The target is dynein axonemal light chain 1 from Stramenopiles.

Target sequence: MKKLRILSLGRNQIKKIEKLDDVSDTLEELWISYNVVATLDGLSGLTNLTTLYVSNNLIKSWDELDKLANLPKLRDVLFVGNPIYENMSKEEQRLNVLKRIPKVAKIDGDMVKQTERDAAMGQ

Starting nanobody, numbered sequentially along its chain: QVQLVESGGGLVQAEGSLRLSCLVSGDIGGDNALGWYRQAPGKQREFVARIYNGIAIKYADSVRGRFTISKDNSKKTLYLQMGSLQPEDTAVYYCRLIWDSDYWGQGTQVTVSS

The predicted pose of the binder on its target:
Amino acid sequence: MKKLRILSLGRNQIKKIEKLDDVSDTLEELWISYNVVATLDGLSGLTNLTTLYVSNNLIKSWDELDKLANLPKLRDVLFVGNPIYENMSKEEQRLNVLKRIPKVAKIDGDMVKQTERDAAMGQ
Amino acid sequence: QVQLVESGGGLVQAEGSLRLSCLVSGDIGGDNALGWYRQAPGKQREFVARIYNGIAIKYADSVRGRFTISKDNSKKTLYLQMGSLQPEDTAVYYCRLIWDSDYWGQGTQVTVSS
Repeated sequence: MKKLRILSLGRNQIKKIEKLDDVSDTLEELWISYNVVATLDGLSGLTNLTTLYVSNNLIKSWDELDKLANLPKLRDVLFVGNPIYENMSKEEQRLNVLKRIPKVAKIDGDMVKQTERDAAMGQ
Repeated sequence: QVQLVESGGGLVQAEGSLRLSCLVSGDIGGDNALGWYRQAPGKQREFVARIYNGIAIKYADSVRGRFTISKDNSKKTLYLQMGSLQPEDTAVYYCRLIWDSDYWGQGTQVTVSS
């Protein structure tokens, strides 16, 4: 029996991430770029989620990324194109993501280097 | 109307190399994934590699380090550079676009002889 692993919802004017309970046991990737999401609620049950692509949305508070810290398998994230990155260098953006989601392996298309992990952990 | 046309398949000896091309005709917008899948005789179609929005690249574990996916936007062409080919890589290779719908090419045969 085929189980849904990837949910592709890009360019759909979505405001809220919700109604994912039916796929929470199987979903590995959520692609929701180019929507109008401002909060990262609704993801807590996605224990197999490895990949969250939420580029070009309306996320502007770093507190939203804290909601992702308990996702045990999350490794690959896209945040580029959200207000949260405004007035920050790429280096600053990456360090702030790592401070909030320390287990992440890829940020905005680039692998996390050990020097970046060391910098994020050393504060 | 979007069409995907693969080329570059053929017969190659083990440890050899091939480059597959997929021409994407038609206008496609942002928020898309372009990728390669393959299907060996008697097996289900399986993921090989993809690029999401020109930024996020993912590979199947079986091809990581041997295959490289890339895209030339000016030529509207997706590539798969396949190195260190083994007989187990023998399959029909399909180009796939996930955008406003799910598009597939007709496939190109790759045969790796021992």

All structures and binding effects described here are computed predictions, and experiments might show something different.

## Trial 1: D31S and A56L

Together, the binder mutations D31S and A56L are predicted to compromise affinity severely. In the parent sequence, D31 in CDR1 lies against target G10 and R11, and A56 in CDR2 against target Y53 and L78. The variant cannot be placed reliably on the target, and neither mutation can be blamed alone. Both are discarded.

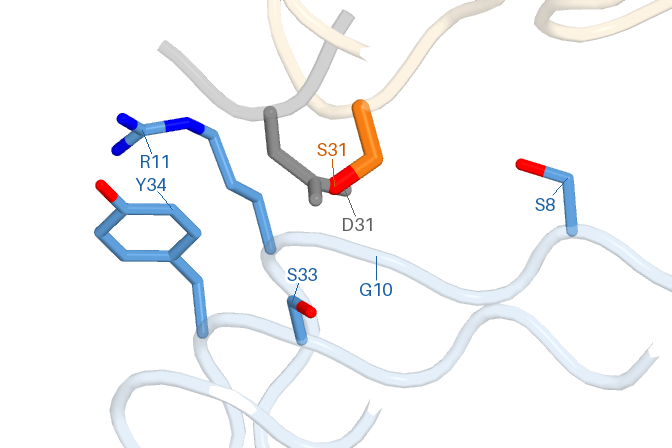
The D31S site near target G10, R11 and Y34, with the old side chain in gray, the new one in orange and target residues in blue. Only one of the repeated predictions is pictured each time, with dashes for its possible hydrogen bonds; the discussion ignores those that don't recur across predictions.

## Trial 2: D100E

With D100E on the binder, predicted binding is about level with that of the parent sequence. Neither acidic side chain at this CDR3 position makes a lasting target contact, which may explain the indifference. Elsewhere, binder K58 gains a hydrogen bond to target T51, while binder A56 loses contact with target L78. D100 is retained.

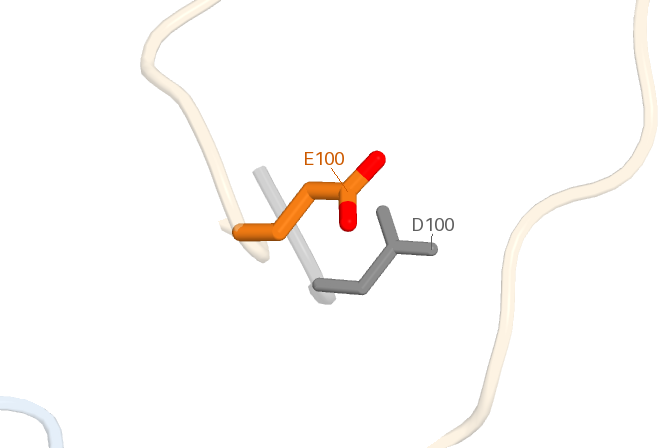
The D100E site, with no target residue near enough to be drawn.

## Trial 3: W99G

Relative to the parent sequence, W99G strengthens the modelled association. The CDR3 tryptophan has no stable partner, whereas glycine grazes target S8 and W31. Binder D31 gains hydrogen bonds to target S8, and binder K58 one to target T51, although binder R50 loses its packing against target W31. Removing the bulky ring may let neighbouring loops settle differently. W99G is carried forward.

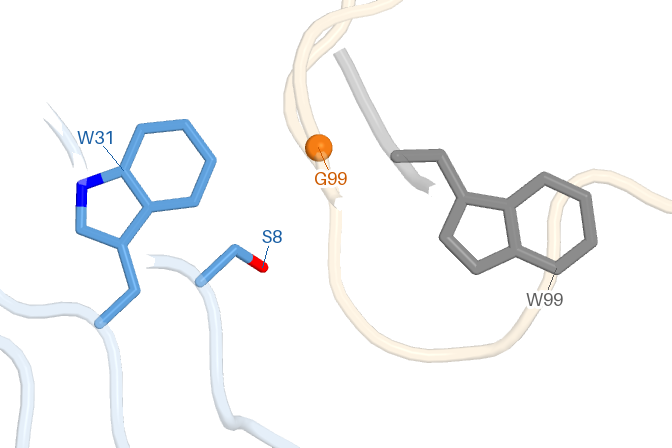
W99G beside target S8 and W31, with the old binder laid onto the new pose.

## Trial 4: K58Y

Once K58Y is made, the binder is expected to grip the target more loosely than the parent sequence does. This CDR2 lysine forms salt bridges with target E29 and D76 and a hydrogen bond to T51, while tyrosine makes no persistent contact. The acidic patch appears to suit a flexible cation better than a neutral ring, and K58 stays.

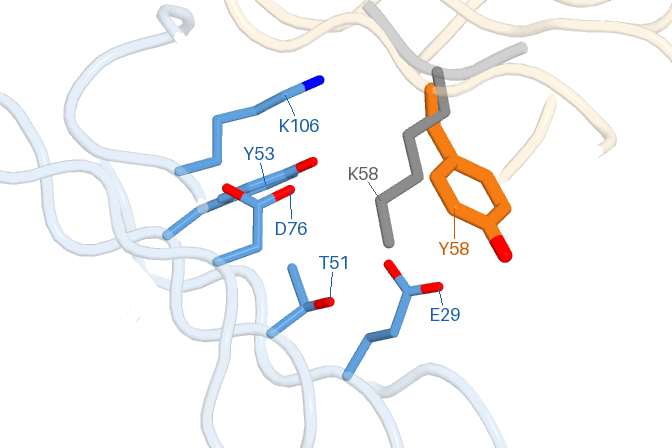
K58Y among target E29, T51, Y53, D76 and K106.

## Trial 5: Y52V

All told, the Y52V variant is predicted to bind more weakly than the parent sequence. Y52 in CDR2 rests against target W31, S33, Y53 and L78 and hydrogen-bonds to S33. Valine reaches only W31 and Y53, suggesting that it is too short for the site. Binder D31 and R50 gain some packing, but hydrogen bonds to target S8 and T51 disappear. The tyrosine is kept.

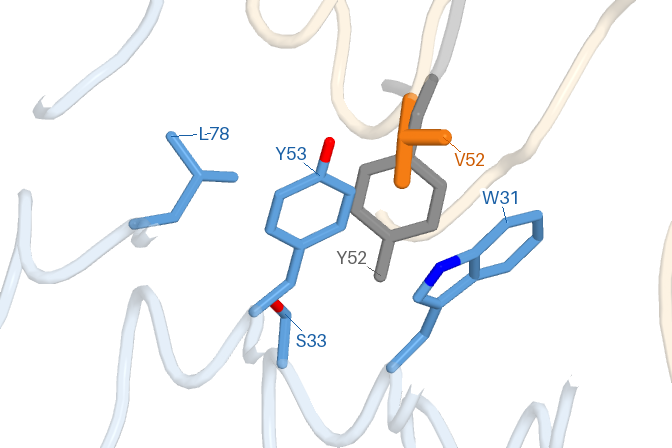
Y52V with target W31, S33, Y53 and L78.

## Trial 6: R50I and D100T

For R50I with D100T, computed binding deteriorates sharply relative to the parent sequence. Binder R50 in CDR2 forms a salt bridge with target E29 and a hydrogen bond to target Y53, whereas binder D100 only brushes target S8. Isoleucine can supply neither polar interaction, but the variant has no dependable pose and the two effects cannot be separated. Neither mutation is kept.

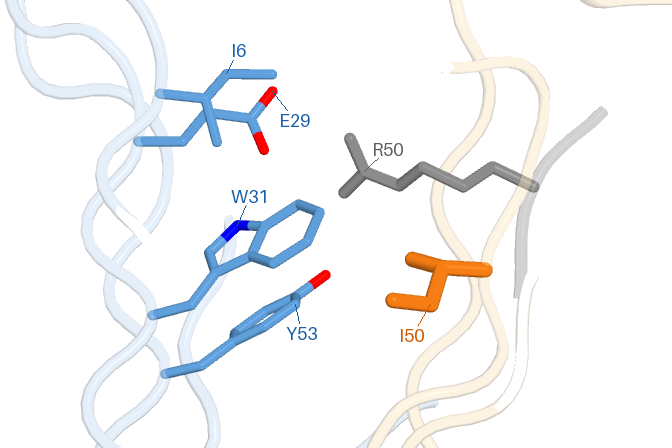
R50I with target I6, E29, W31 and Y53.

## Trial 7: D31G and G99W

The D31G and G99W mutations boost predicted affinity over the parent sequence. Binder residue 31 gives up hydrogen bonds to target S8 and G10 and now only skims S33 and Y34. The pose shifts, and the restored W99 lies against target R11, a pairing that can offer cation–π attraction. Binder R50 regains target W31 and binder N53 hydrogen-bonds to target S55, while binder K58 loses its bridge to target D76.

Both mutations are carried forward. Because the result differs from the starting nanobody only by D31G, the gain over that design belongs to the glycine, which may make room for the new pose.

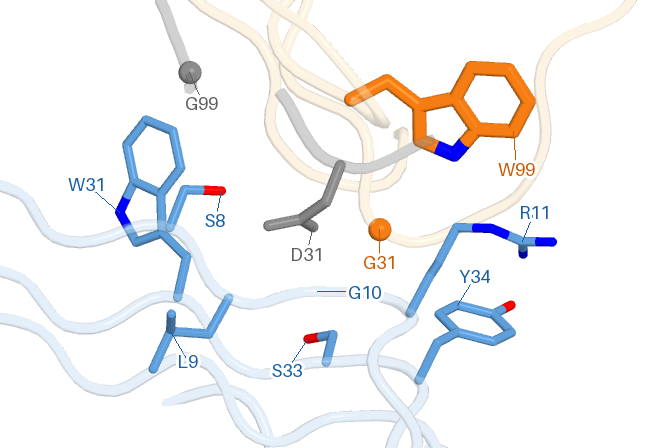
D31G and G99W with nearby target residues, including S8, R11, W31, S33 and Y34.

## Trial 8: G31Y and Y52F

With G31Y and Y52F on the binder, predicted binding falls far below that of the parent sequence. The first puts a large ring where glycine lightly meets target S33 and Y34, and the second removes the hydroxyl available for hydrogen bonding to target S33. Either could be costly, but no reliable pose emerges to distinguish them. Both are dropped.

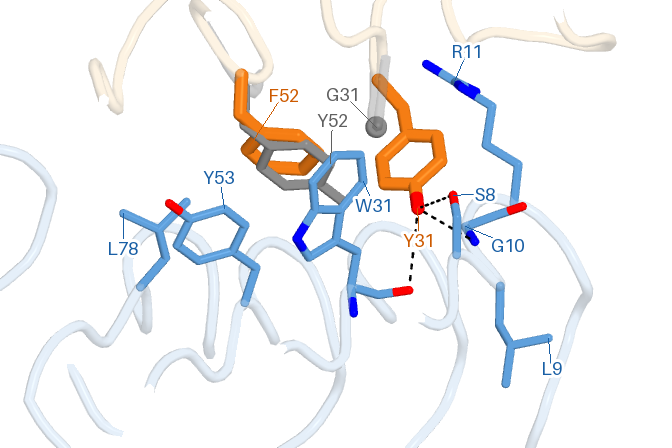
Y52F and G31Y with nearby target residues, including G10, R11, W31, Y53 and L78.

## Trial 9: G29H and I55M

Relative to the parent sequence, G29H with I55M weakens the computed association. In CDR1, histidine turns a glancing contact with target R11 into packing and a hydrogen bond. In CDR2, methionine settles against target L78 and V80, which isoleucine only brushes. Binder N53 also gains contacts with target S33 and Y34. These added contacts do not explain the decline, and the pair is discarded.

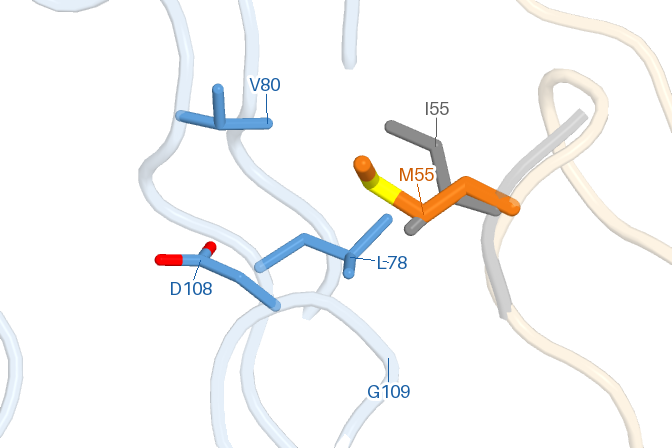
I55M with target L78, V80, D108 and G109.

## Trial 10: Y52W and I98L

Once Y52W and I98L are made, the binder is expected to hold the target far more loosely than the parent sequence does. Binder Y52 and the CDR3 residue I98 both lie against target W31. A larger ring and a differently branched chain might each disturb that fit, although the variant's placement is too uncertain to tell. The parent sequence stands.

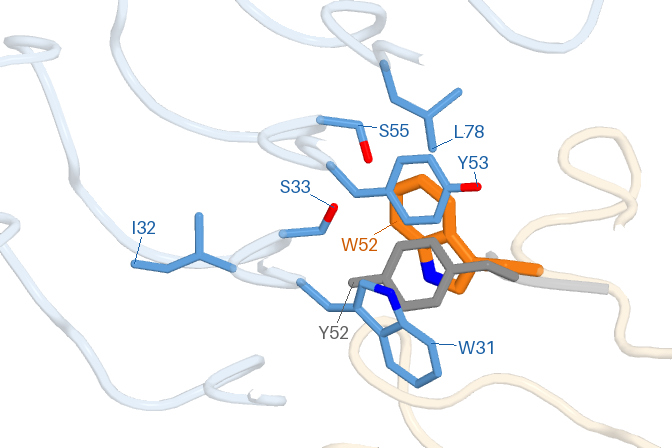
Y52W near target W31, S33, Y53 and L78, with the variant laid onto the earlier design's pose.

## Trial 11: N53D and I98G

Overall, the variant carrying N53D and I98G is predicted to bind much more weakly than the parent sequence. Binder residue 53, in CDR2, trades its hydrogen bond to target S55 for packing against target Y34. Glycine at 98 gives up the hydrophobic contact with target W31. This trial alone cannot apportion the loss, and the pair is not adopted.

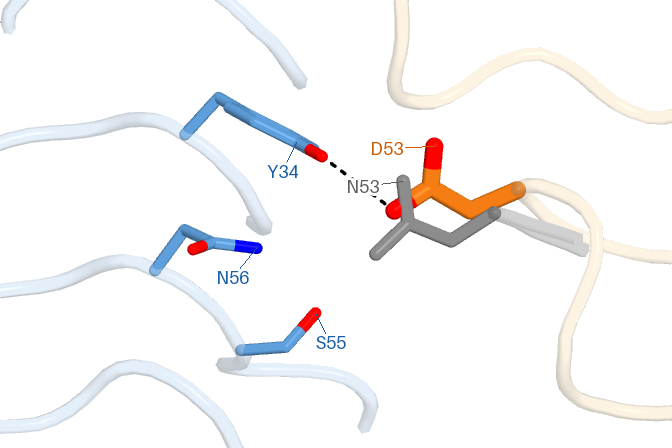
N53D with target Y34, S55 and N56.

## Trial 12: N53L

For N53L, modelled binding deteriorates greatly relative to the parent sequence. Leucine rests against target Y34, but its side chain cannot replace the asparagine's hydrogen bond to target S55. Nonpolar contact alone therefore seems a poor substitute for a polar interaction here. The mutation is discarded.

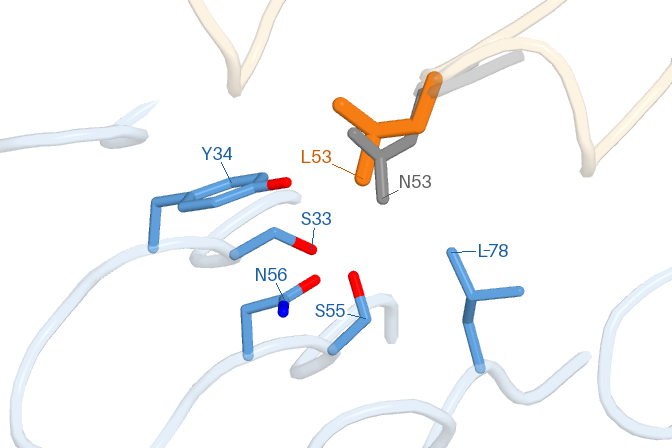
N53L with target S33, Y34, S55, N56 and L78.

## Trial 13: N53D

On its own, the N53D mutation raises predicted affinity above that of the parent sequence. Like leucine, aspartate leaves target S55 and lies against target Y34, but it also hydrogen-bonds to that tyrosine, which plausibly makes the difference. N53D is carried forward. The trial 11 variant differs from this one only by I98G, so its large loss can now be traced to removing the isoleucine.

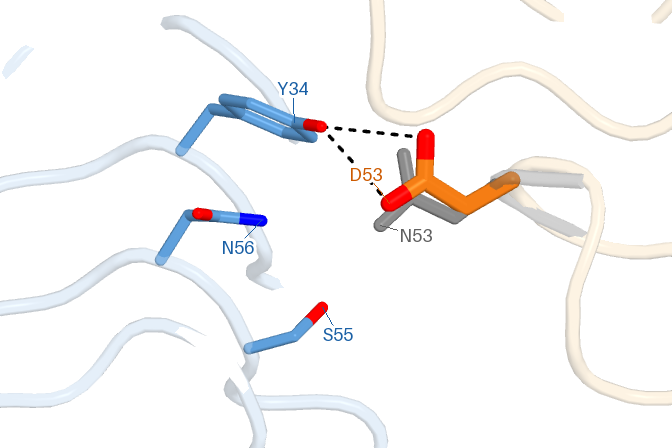
N53D beside target Y34, S55 and N56.

## Trial 14: G31D

With G31D on the binder, computed binding is far down on the parent sequence. Glycine scarcely meets target Y34, whereas aspartate contacts target G10, R11 and Y34 and forms a salt bridge with R11. These apparently favorable contacts do not account for the result. The loop may need glycine's small size or backbone freedom, and G31 is retained.

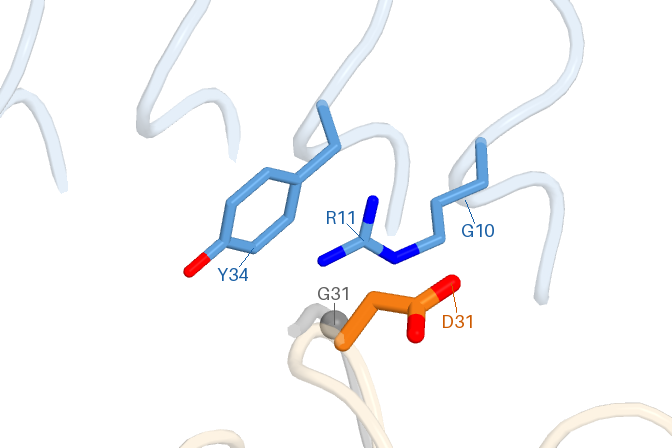
G31D with target G10, R11 and Y34.

## Trial 15: G31R

Relative to the parent sequence, G31R greatly weakens the predicted association. Arginine makes fuller contact with target Y34 than glycine does, but brings its positive charge close to target R11. Repulsion may contribute, yet aspartate also fares badly, so a poor tolerance for side chains is the more consistent inference. Glycine again stays.

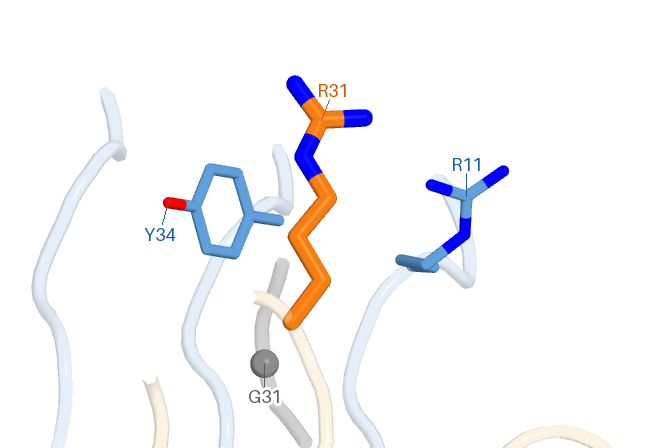
G31R with target R11 and Y34.

## Trial 16: R50M

Once R50M is made, the binder is expected to grip the target much more loosely than the parent sequence does. Arginine bridges to target E29, lies against W31 and hydrogen-bonds to Y53, while the methionine variant finds no well-defined pose. Methionine is long but uncharged, which suggests that the guanidinium group is what this site requires. R50 is kept.

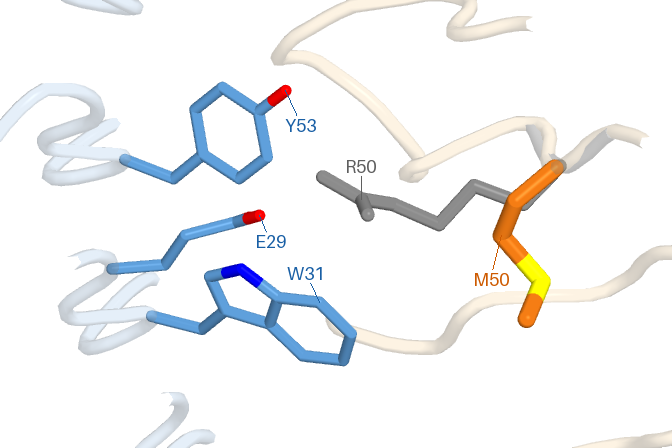
R50M near target E29, W31 and Y53, with the variant laid onto the earlier design's pose.

## The resulting design

The best design is that of trial 13. It differs from the starting nanobody by D31G and N53D and is predicted to bind far more strongly.

Final sequence: QVQLVESGGGLVQAEGSLRLSCLVSGDIGGGNALGWYRQAPGKQREFVARIYDGIAIKYADSVRGRFTISKDNSKKTLYLQMGSLQPEDTAVYYCRLIWDSDYWGQGTQVTVSS

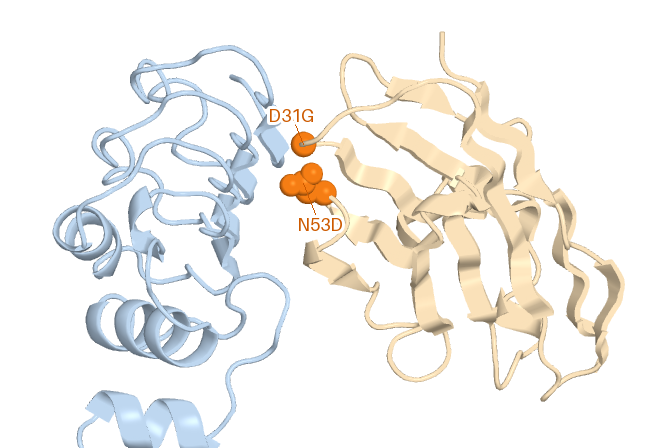
The whole final complex, with the target in pale blue, the binder in pale orange and the changes D31G and N53D as orange spheres.

The predictions favor a binder that covers target W31, Y53 and L78 and makes polar interactions around them. CDR2 carries most of this interface. It calls for arginine at 50 and lysine at 58 to pair with target E29, tyrosine at 52 to span the hydrophobic surface and hydrogen-bond to target S33, and aspartate at 53 to engage target Y34. Binder A33 and A56 add packing, and binder I57 makes a backbone hydrogen bond to target K106, although none of these three is tested alone.

Outside CDR2, the predictions favor glycine at binder position 31 and the hydrophobic isoleucine at 98. Binder W99 lies against target R11 once that glycine is present. The changes to avoid are neutral replacements at binder positions 50 and 58, a smaller side chain at 52 or 98, a nonpolar one at 53, and a charged one of either sign at 31. Additional contacts, particularly between CDR1 and target R11, do not in themselves bring stronger predicted binding.